The surface this nanobody is modelled to cover is a patch of a small, cysteine-rich plant domain with a knottin scorpion toxin-like fold. Much of the patch is β-strand, with a greasy strip of valines beside a lone arginine. Loops rich in small and polar residues border it on one side, and part of a helix adds a methionine and a glutamine. Such a surface offers places for greasy side chains, for an acid and for hydrogen bonds.

The target is the knottin scorpion toxin-like domain-containing protein from Solanum: MVIILMNTIAMTSTRVKAQQRCSETLKASDCTMAECQSECLQKHNGTGVCTGGNIGPLSCVCVYNC
The starting nanobody, the first parent, is: QVQLQESGGGLVQPGGSLRLSCAASGSTYSILFMGWYRQAPGKQREQVATIFSGNMPEYADSVKGRFTISRDNAKNTVYLQMNSLKPEDTAVYYCNAMAQHNYHKSSDSWGQGTQVTVSS

Predicted complex (target, then binder):
């Protein structure tokens, strides 16, 4: 029933298709690639990356399908 | 917002090569990743290759070993080198980027697409 309603005229939700990428910052600083990738995989089945500005400490950002 | 401009598509024979480019402009936001999706007729758009900040590439299984993604941070440009092309690589290739605005907010952008056709 719900799937039929979501597909009647236009796509109103992206969760049924799983085509959207979302992000969440998992750790504000002191990012290690191994820890960030493991935590992101566990939490969202996503891809974790250590990122930051040219000056600041690296944070863990988890990118995942939502 | 980030604007994306693709180039480099075209018609190529099986076994041939193409190089796609995507230049990002507009915002000063921190780009988390840039990458490529593709959509063949009658199919859903699928990931091809993504490169995250820190020069960390990610590939779909179907293109590993044949395609290489790279990034020129000075130009905010991503490249997709496509070698050993097969007819099943025929699709519209879309550039995609996600920029982080602050700790809690990010957004993604899409290019208009460039056609790649692999045919005898």
């Amino acid at each position: 029933m719900v799937i039929i309603l979501m597909n009647t005229i236009a796509m109103t939700s992206t969760r049924v298709k799983a085509q959207q990428r979302c992000s969440e910052t998992l750790k504000a600083s002191d990012c290690t690639m191994a820890e960030c990738q493991s935590e992101c995989l566990q939490k969202h089945n996503g891809t974790g990356v250590c990122t930051g500005g040219n000056i600041g400490p690296l944070s863990c950002v988890c990118v995942y399908n939502c | 917002q980030v604007q994306l401009q693709e180039s480099g598509g075209g018609l190529v024979q099986p076994g041939g090569s193409l190089r796609l480019s995507c230049a990002a402009s507009g915002s000063t936001y921190s780009i988390l990743f840039m990458g490529w999706y593709r959509q063949a007729p009658g199919k859903q758009r699928e990931q091809v290759a993504t490169i995250f900040s820190g020069n960390m590439p990610e590939y779909a299984d179907s293109v590993k070993g044949r395609f290489t993604i790279s990034r020129d941070n000075a130009k905010n440009t991503v490249y997709l080198q496509m070698n050993s092309l097969k007819p099943e690589d025929t699709a519209v290739y879309y550039c995609n980027a996600m920029a982080q605005h602050n700790y809690h907010k990010s957004s993604d952008s899409w290019g208009q697409g460039t056609q790649v056709t692999v045919s005898s």

Numbering runs sequentially along each chain as shown, not by an antibody scheme, and both chains have residues at many of the same numbers. Every structure and every change in binding described here is calculated by a model from predicted interfaces; none is measured.

Step 1 makes the mutation G54N in CDR2. The starting design has no confidently predicted placement, so what Gly54 touches is unknown. The mutation is predicted to be beneficial, and the Asn54 design becomes the parent. The binder's Asn54 makes only light contact with the target's Met33 and Val49. Glycine has no side chain to offer, so the gain may come from simply having one here.

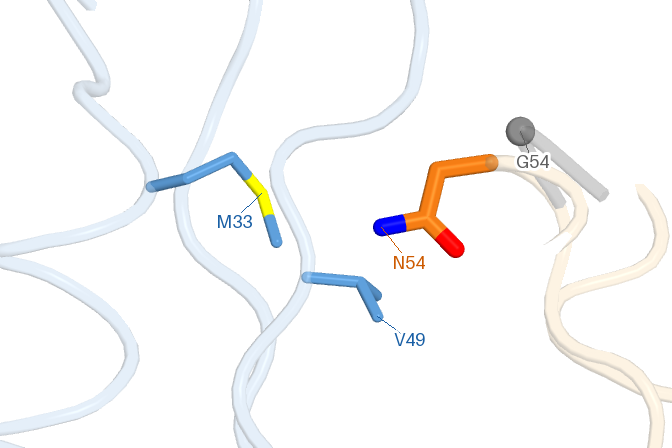
G54N in CDR2, with the old side chain in gray, the new one in orange and the target's Met33 and Val49 in blue. Each close-up shows one of several predicted models, with close polar atoms joined by dashes; the description keeps to bonds found in a majority of the models.

Step 2 tries F52E, also in CDR2. In the parent, Phe52 packs against the target's Thr47, Val49 and Val63. The mutation is strongly deleterious in the model's estimate, and the parent stays. Glu52 has no reliable modelled contacts. A likely reason is that a charged side chain suits this largely greasy spot poorly.

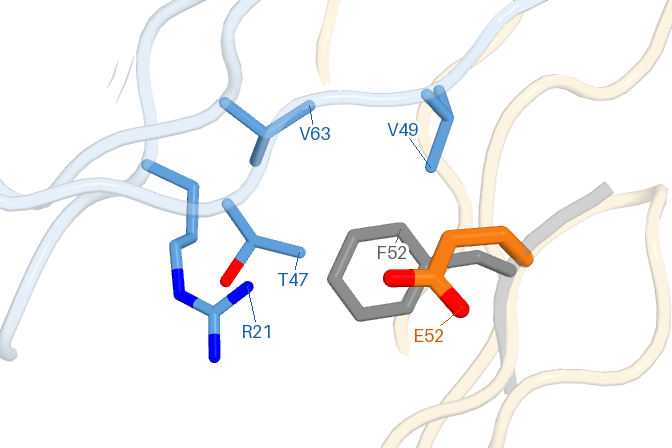
F52E, with the variant laid onto the earlier design's pose, near the target's Arg21, Thr47, Val49 and Val63.

Step 3 shortens an acid in CDR2 with E58D. Glu58 forms a salt bridge with the target's Arg21 and a hydrogen bond to its Thr47. The variant underperforms the parent in silico and is dropped. No dependable pose emerges for Asp58. The charge is unchanged, so the shorter reach of aspartate is the probable problem.

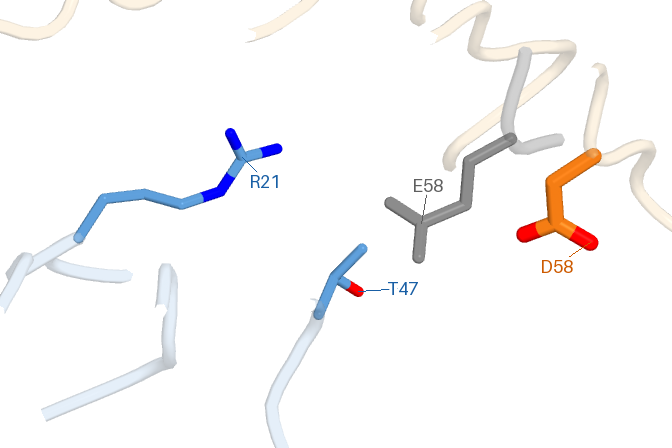
E58D in CDR2, beside the target's Arg21 and Thr47.

Step 4 turns to CDR1 with F33W. The binder's Phe33 packs against the target's Arg21 and Val63. Tryptophan is predicted to be deleterious here, and the parent is kept. The model gives no trustworthy contacts for Trp33; its larger ring system may not fit the space that phenylalanine fills.

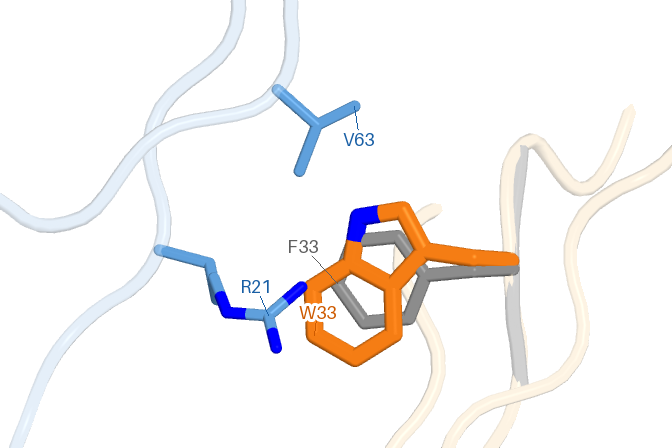
F33W in CDR1, with the variant laid onto the earlier design's pose, near the target's Arg21 and Val63.

Step 5 returns to position 54 with N54Y, replacing the asparagine that lightly touches the target's Met33 and Val49. This version underperforms in silico, so Asn54 remains. Tyr54 finds no lasting contact with the target. Elsewhere, Ser30 gains a hydrogen bond to the target's Thr51 and Met56 packs against its Met33, but Glu58 loses its salt bridge with Arg21. That lost charge pairing may outweigh the gains.

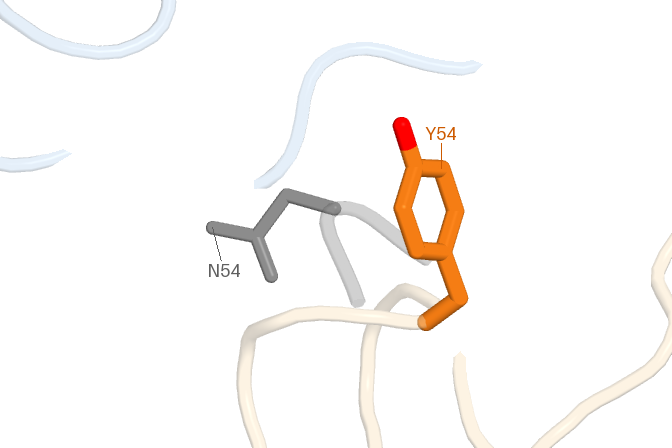
N54Y in CDR2, with the old binder laid onto the new pose and no target residue close enough to be drawn.

Step 6 is L32W in CDR1. Leu32 packs against the target's Val61. The mutation is predicted to be strongly deleterious and is not carried forward. Trp32 comes without a confident placement, and its bulk is the plausible cause.

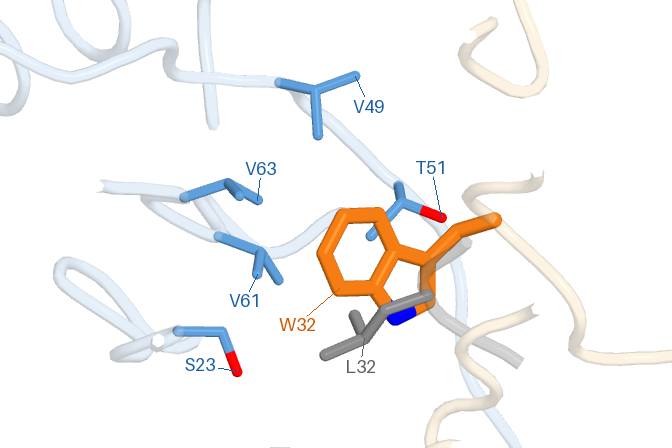
L32W in CDR1, among the target's Ser23, Val49, Thr51, Val61 and Val63.

Step 7 moves to CDR3 with H104L. His104 has no stable contact with the target in the parent. The mutation is predicted to be roughly neutral, and the parent is unchanged. Leu104 only grazes the target's Thr25, a small enough difference to fit the flat result.

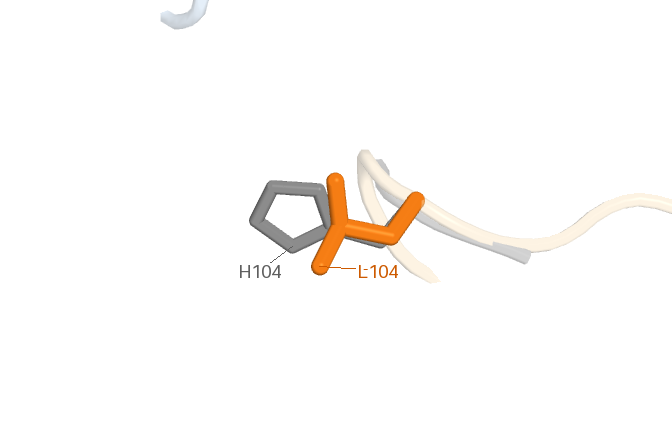
H104L in CDR3, where no target residue is close enough to be drawn.

Step 8 makes Y103V, next door in CDR3. Tyr103 packs against the target's Thr25 and Ala28, and its backbone hydrogen-bonds to Thr25. The valine version outperforms the parent in silico and replaces it. Val103 keeps the backbone hydrogen bond but not the packing. The contacts therefore don't explain the gain.

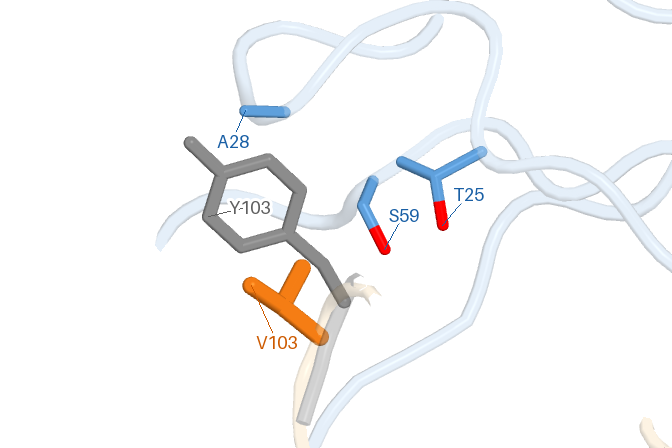
Y103V in CDR3, near the target's Thr25, Ala28 and Ser59.

Step 9 tests N102H, again in CDR3, where Asn102 has no stable contact with the target. The change is predicted to be about neutral, so Asn102 stays. His102 has no stable contact either. Elsewhere, Tyr37 hydrogen-bonds to the backbone of the target's Gln19, Gln44 packs against its Arg15, and Met56 against its Thr47. These additions bring no predicted benefit.

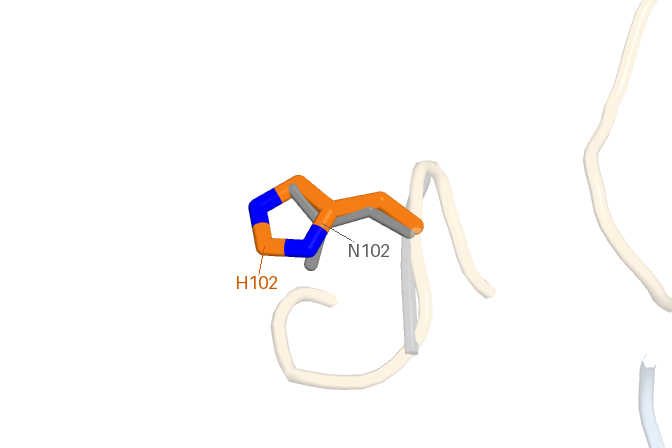
N102H in CDR3, with no target residue close enough to be drawn.

Step 10 combines three mutations: F33I in CDR1 with F52L and S53G in CDR2. Phe33 packs against the target's Arg21 and Val63, Phe52 against its Thr47, Val49 and Val63, while Ser53 lightly touches Val49 and Thr51. Together they are predicted to be strongly deleterious, and the parent stands. None of the three new residues has a reliable pose. Losing two aromatic rings at once may well hurt, but the shares of the three mutations can't be separated.

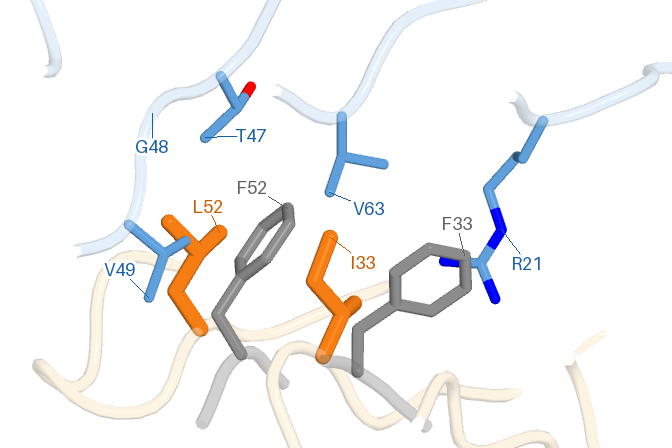
F33I and F52L, near the target's Arg21, Thr47, Gly48, Val49 and Val63.

Step 11 tries H101I in CDR3. His101 makes no lasting contact with the target. Even so, the variant falls far below the parent in silico and is set aside. Ile101 has no confident placement, and the parent's contacts offer no explanation for so large a drop.

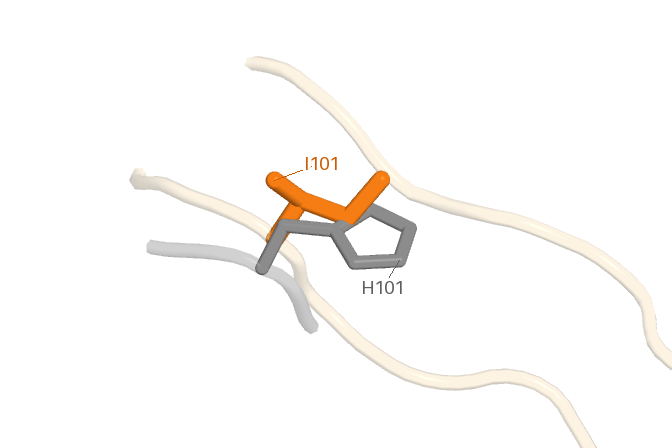
H101I in CDR3, with the variant laid onto the earlier design's pose and no target residue close enough to be drawn.

Step 12 changes A99S, also in CDR3. Ala99 has no stable contact with the target. The mutation is predicted to be strongly deleterious, and the alanine is retained. No dependable contacts are modelled for Ser99. The swap is small and away from any listed contact, so the cause remains unclear.

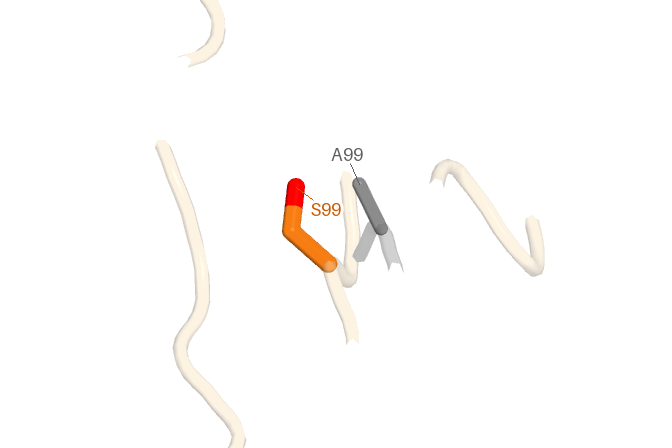
A99S in CDR3, with the variant laid onto the earlier design's pose and no target residue close enough to be drawn.

Step 13 brings three mutations together: S30D in CDR1, P57I in CDR2 and H101I in CDR3. Ser30 lightly touches the target's Thr51 and Gly52; Pro57 and His101 have no stable contact. The combination is predicted to be beneficial and becomes the parent. Asp30 now packs against the target's Gly52 and Asn54 and hydrogen-bonds to that asparagine. Ile101 lightly touches the target's Ile55, while Ile57 touches nothing steadily. Elsewhere, Tyr29 packs against the target's Asn54, Tyr37 against its Gln20, and Thr50 hydrogen-bonds to its Arg21. The polar contacts of Asp30 may help, but the credit belongs to the set. H101I alone, on the earlier parent, fared very differently.

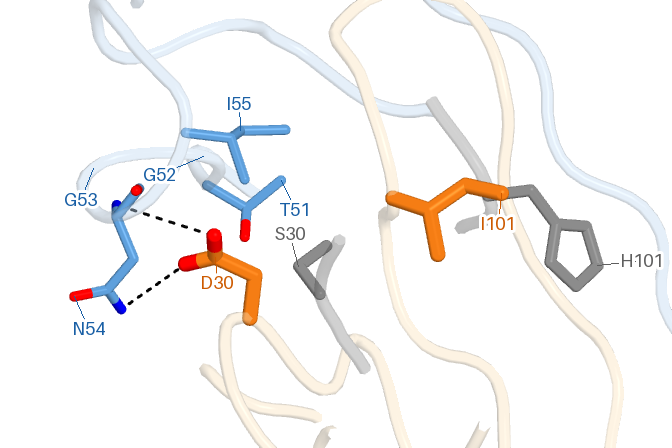
S30D and H101I, near the target's Thr51, Gly52, Gly53, Asn54 and Ile55.

Step 14 tests N54G, which restores the starting residue in CDR2. The binder's Asn54 now packs against the target's Val49. The mutation is predicted to be strongly deleterious, so the asparagine stays. Gly54 has no confident pose. As in step 1, the missing side chain is the likely reason.

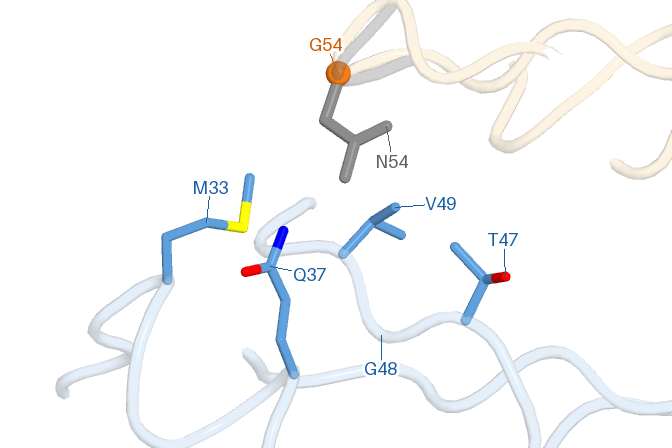
N54G in CDR2, with the variant laid onto the earlier design's pose, near the target's Met33, Gln37, Thr47, Gly48 and Val49.

Step 15 makes L32Y in CDR1. Leu32 now packs against the target's Thr51, Val61 and Val63. Tyrosine underperforms by a wide margin in silico, and the parent is kept. Tyr32 packs against the same three residues. Around it, Tyr29 shifts from the target's Asn54 to its Ile55, Tyr37 trades Gln20 for a hydrogen bond to Arg21, Asp30 hydrogen-bonds to the backbone of Gly52, and Gln100 loses its packing on Val61. A bulkier ring may disturb its neighbors, though the contacts alone don't account for the size of the drop.

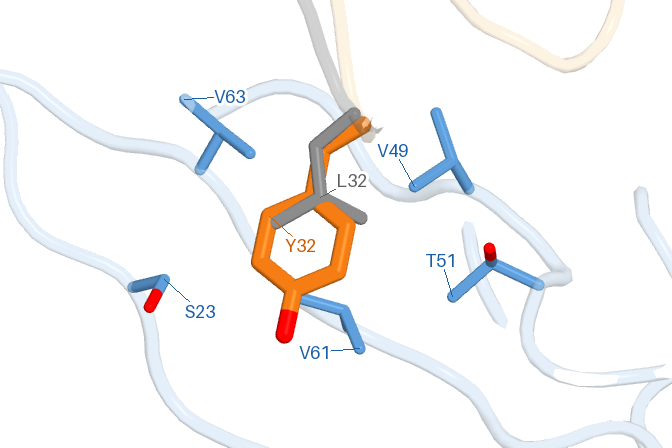
L32Y in CDR1, among the target's Ser23, Val49, Thr51, Val61 and Val63.

Step 16 repeats N102H on the current parent, where Asn102 lightly touches the target's Ile55. This time the mutation is predicted to be beneficial, and the His102 design becomes the parent. His102 touches Ile55 just as lightly, while the neighboring His104 now packs against the target's Thr25. That extra contact may contribute. The different result from step 9 suggests that the surrounding residues matter.

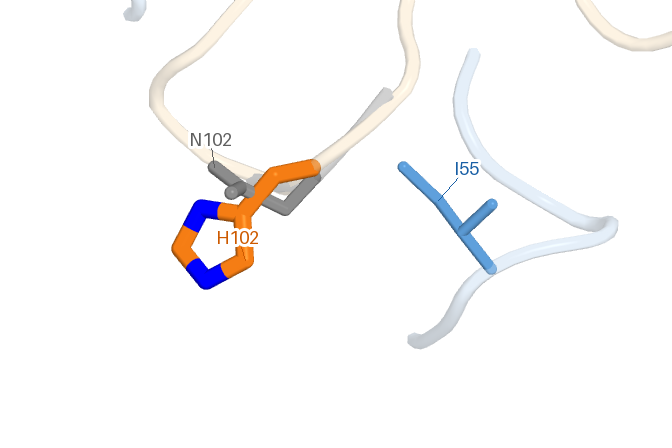
N102H in CDR3 on the later parent, near the target's Ile55.

Step 17 is M56I in CDR2. Met56 packs against the target's Thr47. The mutation is predicted to be neutral, and methionine stays. Ile56 packs against the same threonine, so one greasy side chain seems to serve about as well as the other.

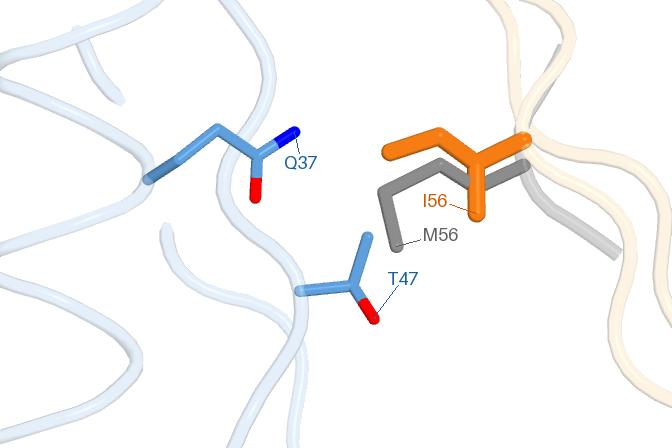
M56I in CDR2, near the target's Gln37 and Thr47.

The best design overall is the step 16 parent, which carries S30D, G54N, P57I, H101I, N102H and Y103V. It is predicted to outperform the starting design by a wide margin, with a confidently modelled interface.

The final nanobody is: QVQLQESGGGLVQPGGSLRLSCAASGSTYDILFMGWYRQAPGKQREQVATIFSNNMIEYADSVKGRFTISRDNAKNTVYLQMNSLKPEDTAVYYCNAMAQIHVHKSSDSWGQGTQVTVSS

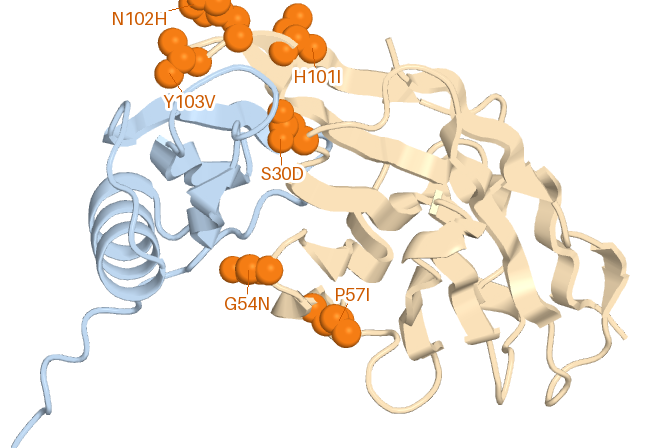
The whole final complex, with the target in pale blue, the binder in pale orange and the side chains that differ from the start as orange spheres.

What the predictions favor is a greasy center flanked by polar contacts. In the binder, Leu32, Phe33 and Phe52 cover the target's Val61, Val63, Thr47 and Arg21. Position 32 favors leucine over the larger aromatics tried, and position 33 favors phenylalanine over tryptophan. At 52, a charge is best avoided. Isoleucine at 33 and leucine at 52 also look poor, but were only tried together, alongside S53G.

The target's Arg21 calls for an acid, and glutamate at 58 is favored over the shorter aspartate. Position 54 favors asparagine, which in the final model packs against Met33 and Val49 and hydrogen-bonds to the backbone of Gly48; both glycine and tyrosine do worse. Position 56 accepts methionine or isoleucine.

Near the target's loop at Gly52 to Ile55, Asp30 makes promising polar contacts, but its benefit is not separated from that of P57I and H101I. In CDR3, valine is favored over tyrosine at 103 and alanine over serine at 99, while histidine and leucine score alike at 104. Positions 101 and 102 depend on context: H101I looks harmful alone yet belongs to a favorable set, and N102H helps only on the later parent. Mutations here are best retested whenever the parent changes.